# Shaping a minibinder against RlpA

Our starting design was an 80-residue, largely helical minibinder, and it had no reliably predicted way of sitting on its target, the endolytic peptidoglycan transglycosylase RlpA. Every structure I describe, and every gain, loss or tie, was computed rather than measured.

The target sequence: MGAHKRLIRTSCLAAILIACTATTAVANELETQRGVASFYSDRFQGATTASGERFDQQALTAAHPSLPFGTKVLVTRPDTGQKVEVLINDRGPFVQGRVIDLSKRAATKLGMIRRGTAPVLLTLID

The starting binder: EEEKEKKIKELREELKKAYEREKKNQDELFEKNPDNPEKVRDEAVNHPYYQEFKKLAGKYAELLGPHPSITTASIAKELQ

Each variant made one or more swaps in the current lead, the best binder up to that point, and was compared with it.

## 1. Ser69 to Trp

We began with Ser69 to Trp, in a binder loop that had no dependable contacts. My reading of the prediction was that the swap weakened binding. The binder still found no convincing position, so contacts could not explain the loss. Serine stayed.

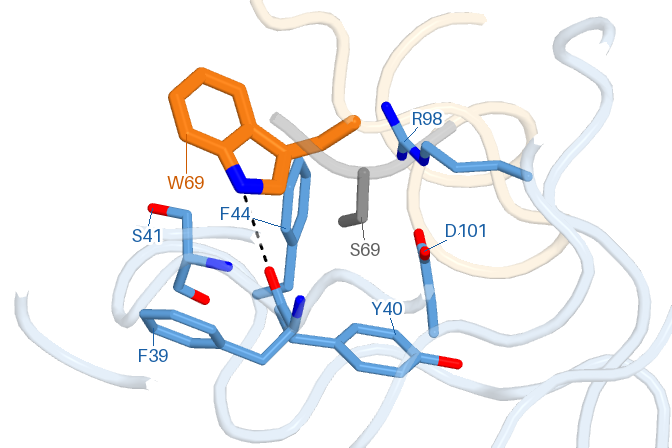
Ser69 to Trp near target Tyr40, Phe44 and Asp101, with the old side chain gray, the new one orange and target residues blue. These views use one predicted model apiece and draw its polar contacts as dashes; the discussion ignores those that don't recur across predictions.

## 2. Glu78 to Asp

Glu78 to Asp shortened an acidic side chain in the binder's fourth helix, where no partner could yet be assigned. Once aspartate was in the sequence, predicted affinity was higher, and this became the current lead. The binder now had a defined position, with Asp78 forming a salt bridge to target Arg43. Perhaps the shorter chain held its charge where the arginine could better meet it.

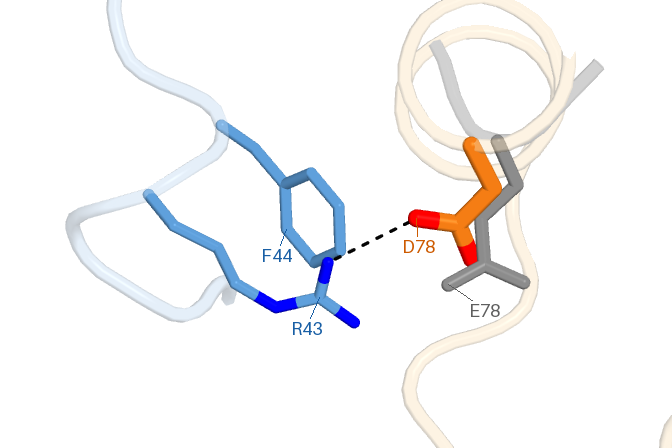
Glu78 to Asp beside target Arg43 and Phe44.

## 3. Gln26 to Lys, Tyr50 to Phe, Pro68 to Gly

Here Gln26 went to Lys, Tyr50 to Phe and Pro68 to Gly. Gln26 and Tyr50 had hydrogen-bonded to the target backbone at Ala50 and Pro65, respectively, and Tyr50 also leaned on target Arg91 and Phe94. Pro68's backbone had bonded to target Arg98.

The computed effect was unfavorable for binding, and the swaps were dropped. The binder's placement became uncertain again. Losing the tyrosine hydroxyl or loosening the loop might have mattered, but I could not separate the causes.

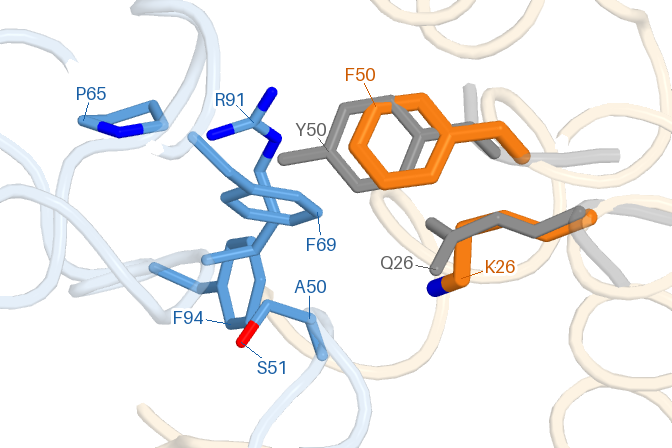
Tyr50 to Phe and Gln26 to Lys, laid onto the earlier pose, near target Ala50, Pro65, Arg91 and Phe94.

## 4. Thr71 to Phe

Next came Thr71 to Phe. This loop threonine had nestled against target Tyr40, Ala63 and Asp101 and hydrogen-bonded to Asp90. It seemed that phenylalanine, placed in the current lead, was strongly unfavorable to predicted binding. No dependable pose survived, probably because a bulky ring could neither fit that space nor supply the hydrogen bond. Threonine stayed.

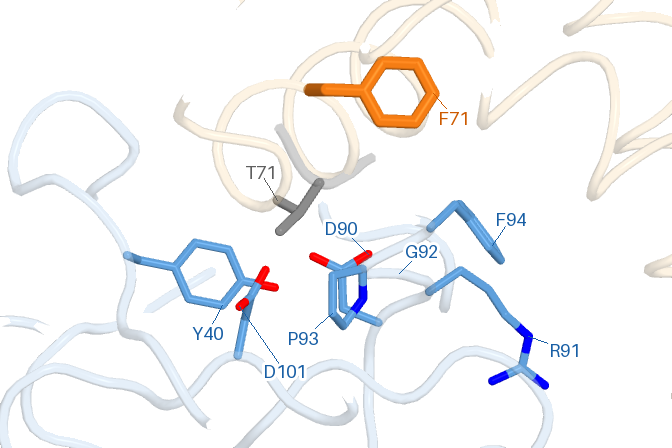
Thr71 to Phe among target Tyr40, Asp90 and Asp101.

## 5. Lys4 to Arg, Gly58 to Tyr, Ala73 to Leu

This variant combined Lys4 to Arg, Gly58 to Tyr and Ala73 to Leu. Lys4 had no regular partner. Gly58, in the third helix, grazed target Phe94, while Ala73, in the fourth, touched target Thr49 and bonded through its backbone to Asp90.

Going by the model, my guess was that the trio strengthened binding, and all three were carried forward. Tyr58 spread across target Phe94, Val95 and Gln96, and Leu73 reached target Phe44, Ala47, Thr48, Thr49 and Phe55. Arg4 found no partner, and binder Gln26 lost its hydrogen bond. Burying more nonpolar surface plausibly helped, though no single swap could claim the gain.

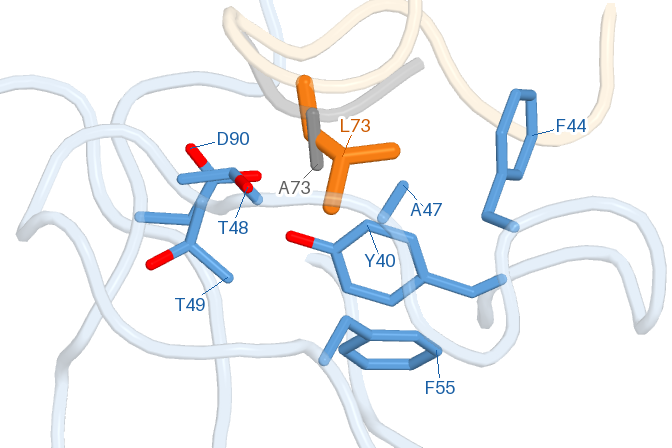
Ala73 to Leu among target Phe44, Ala47, Thr49 and Phe55.

## 6. Ala61 to Val, Ser69 to Asn, Leu73 to Gln

We then had Ala61 to Val, Ser69 to Asn and Leu73 to Gln. Ala61 had brushed target Phe94 and Val95, Ser69 had hydrogen-bonded to target Asp101, and Leu73 had filled the pocket by target Phe44 and Phe55.

With these in the sequence, predicted affinity was far lower, and none was kept. The binder lost its defined position. I suspected the polar glutamine in a largely greasy pocket, but either companion could have contributed.

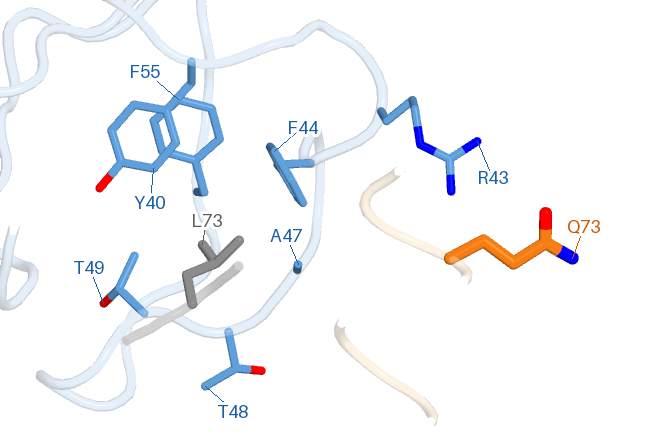
Leu73 to Gln, laid onto the earlier pose, near target Phe44, Ala47 and Phe55.

## 7. Phe53 to Leu

Phe53 to Leu replaced a third-helix ring that had rested against target Phe94. The modelled effect was unfavorable for binding, so phenylalanine stayed. Leucine made no lasting contact. Binder Pro68 also lost a backbone bond to target Ser38, and binder Thr71 lost touch with target Ala63. Apparently hydrophobicity was insufficient without the ring's reach and flat face.

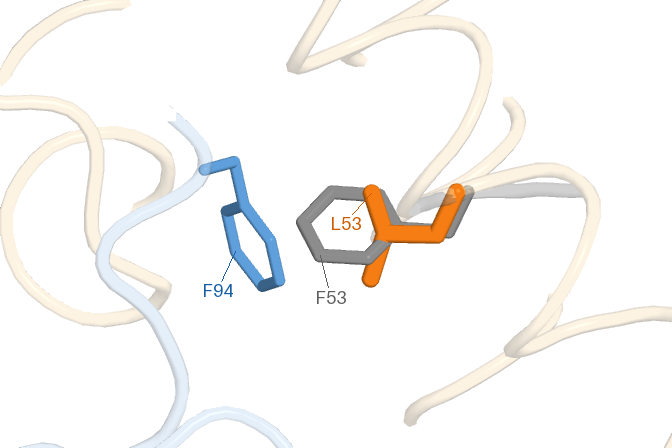
Phe53 to Leu beside target Phe94.

## 8. Tyr58 to Ser, Pro68 to Gly

Tyr58 to Ser came paired with Pro68 to Gly. The tyrosine had covered target Phe94 through Gln96, and the proline's backbone had bonded to target Ser38 and Arg98. In the current lead, the pair appeared unfavorable to predicted binding and was set aside.

Ser58 only skimmed Phe94, and Gly68 kept just the Arg98 bond. Binder Tyr50 lost contact with Phe94, and binder His67 lost its backbone bond to Arg98. Reduced aromatic cover and a floppier loop were both plausible causes.

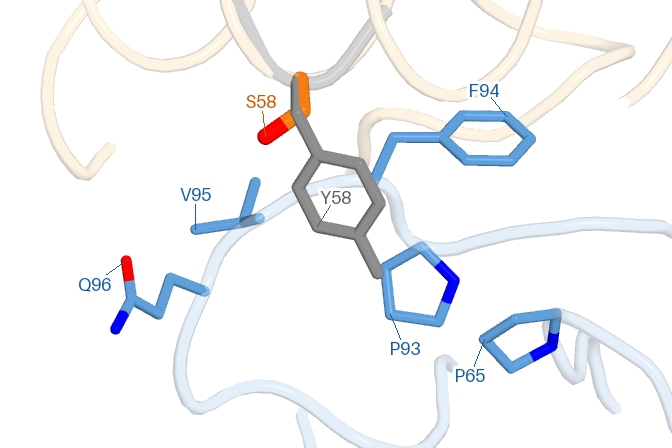
Tyr58 to Ser beside target Phe94, Val95 and Gln96.

## 9. Asp42 to Asn

Asp42 to Asn removed a charge from the second helix, where the aspartate had only glanced off target Pro68. I took the prediction to mean that the swap strengthened binding, and it joined the current lead. Asn42 settled against target Pro68 and Phe69 and hydrogen-bonded to the Phe69 backbone. A neutral amide can donate hydrogen bonds and is easier to bury than a carboxylate, which likely suited this spot.

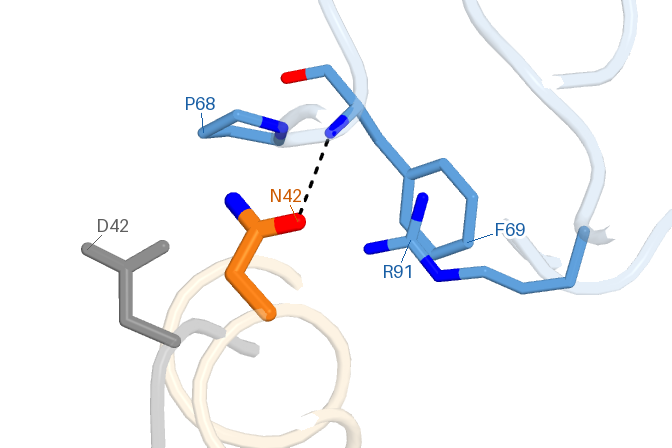
Asp42 to Asn near target Pro68 and Phe69.

## 10. Tyr50 to Glu

Tyr50 to Glu changed the residue that had bonded to the backbone of target Pro65 and lain against Arg91 and Phe94. Once glutamate was in, computed affinity was much lower, so tyrosine stayed.

Glu50 hardly reached Arg91, despite their opposite charges. Binder Lys54 picked up a bond to Pro65 and binder Thr71 met target Gly92, while binder Val45 left target Ser66. Those adjustments apparently could not replace a ring and hydroxyl working together.

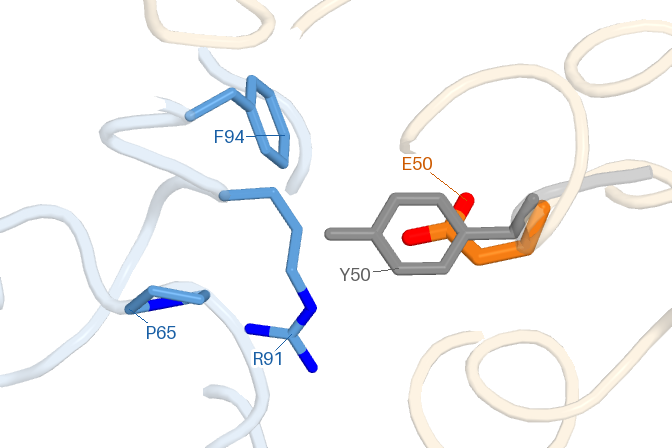
Tyr50 to Glu near target Pro65, Arg91 and Phe94.

## 11. Phe53 to Ile

Phe53 to Ile revisited the ring lying against target Phe94. The predicted effect was heavily unfavorable for binding, and the swap was discarded. This time the whole pose became unreliable. Like leucine, isoleucine lacks an aromatic face, and its branching near the backbone may have fitted the helix less well.

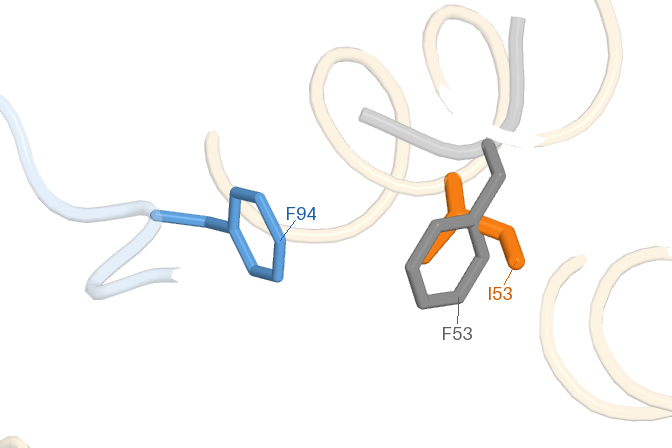
Phe53 to Ile, laid onto the earlier pose, beside target Phe94.

## 12. Thr71 to Lys

Thr71 to Lys put a positive charge where threonine had bonded to target Asp90 and touched Tyr40, Ala63 and Asp101. Lysine seemed, in the model, very unfavorable to binding, and was not kept. The binder had no settled position. Despite the nearby acids, this site probably needed something small, consistent with the phenylalanine result.

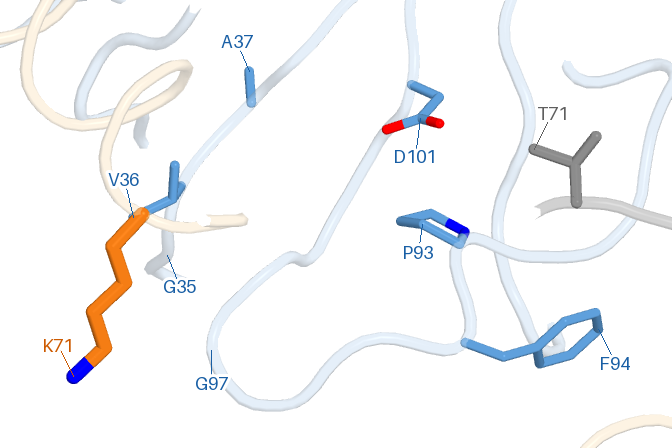
Thr71 to Lys, laid onto the earlier pose, near target Pro93, Phe94 and Asp101.

## 13. Lys77 to Leu

Lys77 to Leu altered a fourth-helix residue that had lain along target Phe44. My conclusion from the prediction was that it greatly weakened binding, so lysine stayed.

Leucine held no contact, and the binder shifted. Its Tyr19 gained a hydrogen bond to target Ala50, and its Gln26 to target Ser66 and Arg91. Meanwhile, binder Arg41, Val45 and Tyr50 lost target Phe69, Ser66 and Arg91, respectively. Lysine's long, flexible chain may have reached Phe44 in a way leucine could not.

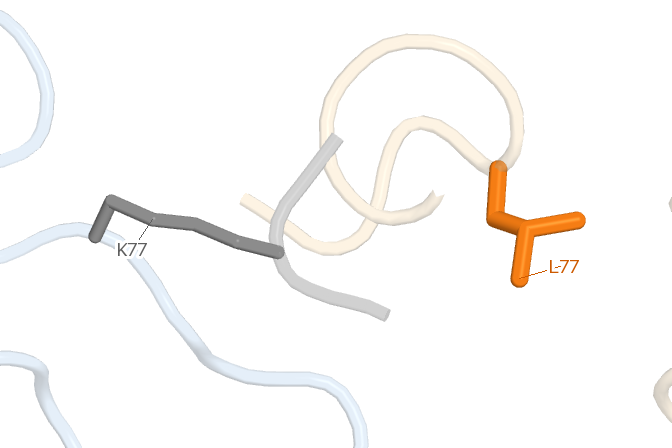
Lys77 to Leu, with the old binder laid onto the new pose and no target residue close enough to draw.

## 14. Val45 to Ile

Val45 to Ile added a carbon to a second-helix residue touching target Ser66. With isoleucine in place, expected affinity was lower, and valine was retained. Ile45 still touched Ser66, so the contacts offered no explanation.

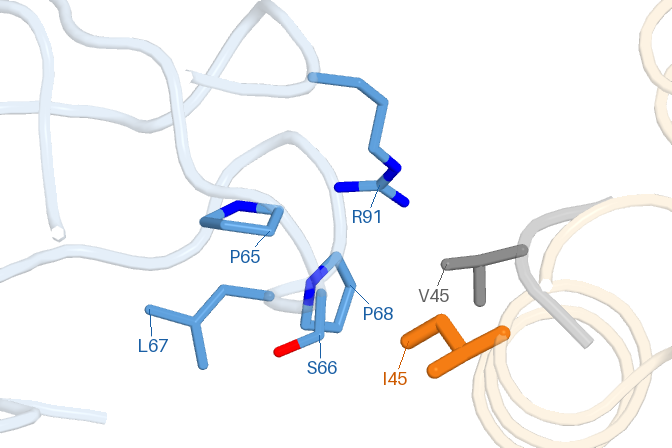
Val45 to Ile near target Ser66, Pro68 and Arg91.

## 15. Arg41 to Lys, Ala57 to Lys, Ser74 to Asp

This variant took Arg41 to Lys, Ala57 to Lys and Ser74 to Asp. Arg41 had contacted target Ser51 and Phe69 and bonded to the Ser51 backbone. Ala57 had sat against target Phe94, and Ser74 against target Phe44.

The computed effect was sharply unfavorable for binding, and all were dropped. No trustworthy placement remained. Replacing small residues with charged ones against aromatic rings could have been costly, as could losing arginine's hydrogen bond.

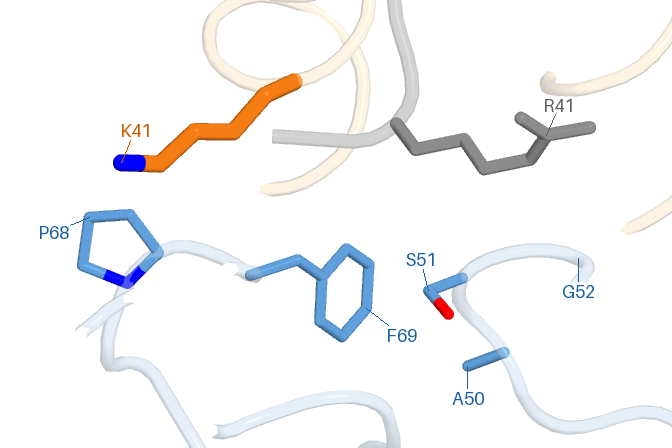
Arg41 to Lys, laid onto the earlier pose, near target Ser51 and Phe69.

## 16. Ser69 to Gln

Ser69 to Gln lengthened the loop residue that had hydrogen-bonded to target Asp101. Placed in the current lead, it looked favorable to predicted binding and was carried forward. Gln69 reached target Tyr40 and Phe44, and binder Pro68 gained contact with target Val95. Glutamine may have offered reach without tryptophan's bulk, although tryptophan had been tried in a different background, and the shorter asparagine only alongside other swaps.

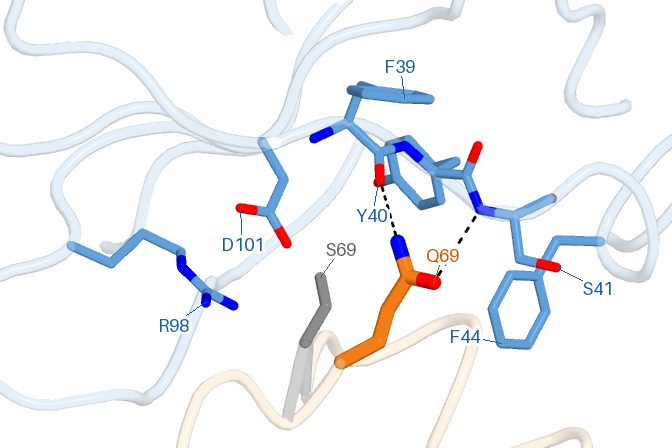
Ser69 to Gln near target Tyr40, Phe44 and Asp101.

## 17. Val40 to Ile, Pro66 to Gly

Val40 to Ile, in the second helix, came with Pro66 to Gly, in a loop. Neither old residue had consistently touched the target. My reading of the model was that the pair strengthened binding, and both entered the current lead. Neither newcomer made steady contact, and binder Pro68 lost target Val95. The contacts left this gain unexplained, though the binder's internal packing or flexibility may have changed.

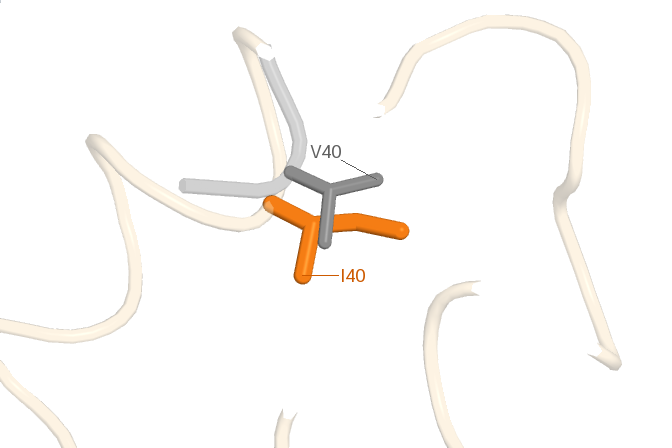
Val40 to Ile, with no target residue close enough to draw.

## 18. Thr72 to Val

Thr72 to Val exchanged a hydroxyl for a methyl in the fourth helix. Threonine had touched target Ala50 and shared a backbone-to-backbone hydrogen bond with target Arg91. Once valine was in the sequence, predicted affinity was about the same, so threonine stayed. Valine kept those interactions and added side-chain contact with target Arg91 and Phe94. The preserved backbone bond probably mattered more than the hydroxyl.

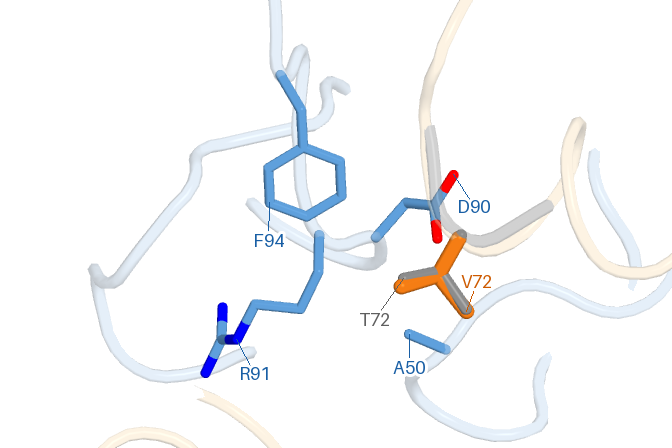
Thr72 to Val, with the old binder laid onto the new pose, near target Ala50, Arg91 and Phe94.

## The final design

The best design was variant 17, with a confidently modelled interface and far better predicted binding than the start. It carried Arg4, Ile40, Asn42, Tyr58, Gly66, Gln69, Leu73 and Asp78.

Its sequence: EEEREKKIKELREELKKAYEREKKNQDELFEKNPDNPEKIRNEAVNHPYYQEFKKLAYKYAELLGGHPQITTLSIAKDLQ

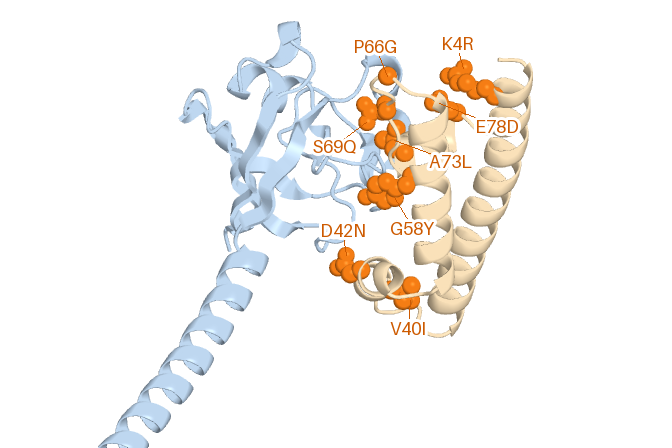
The final complex, with the target pale blue, the binder pale orange and side chains that differ from the start as orange spheres.

## What RlpA wants from a binder

The predictions favored aromatic cover around target Phe94, supplied by binder Tyr50, Phe53 and Tyr58, with Ala57 and Ile75 alongside. On the target's Phe44 side, they favored hydrophobic Leu73 in the pocket, Gln69 against the rings and long Lys77 nearby.

Polar contacts appeared to set the alignment. Small binder Thr71 bonded to target Asp90, Gln69 to target Asp101 in the final model, and Asp78 paired with target Arg43. Neutral Asn42 and the Tyr50 hydroxyl engaged the target's backbone, while the binder's own backbone at Ile70 and Thr72 bonded to target Phe94 and Arg91.

The predictions argued against large residues at binder position 71, aliphatic replacements at 53, an acid at 50, leucine at 77 and extra bulk at 45. More tentatively, since these swaps came in groups, they discouraged glycine at 68, a polar residue at 73 and charges at 57 or 74. Overall, they favored side chains whose shape and hydrogen bonding fitted each spot, and simply adding grease or an opposite charge was not enough.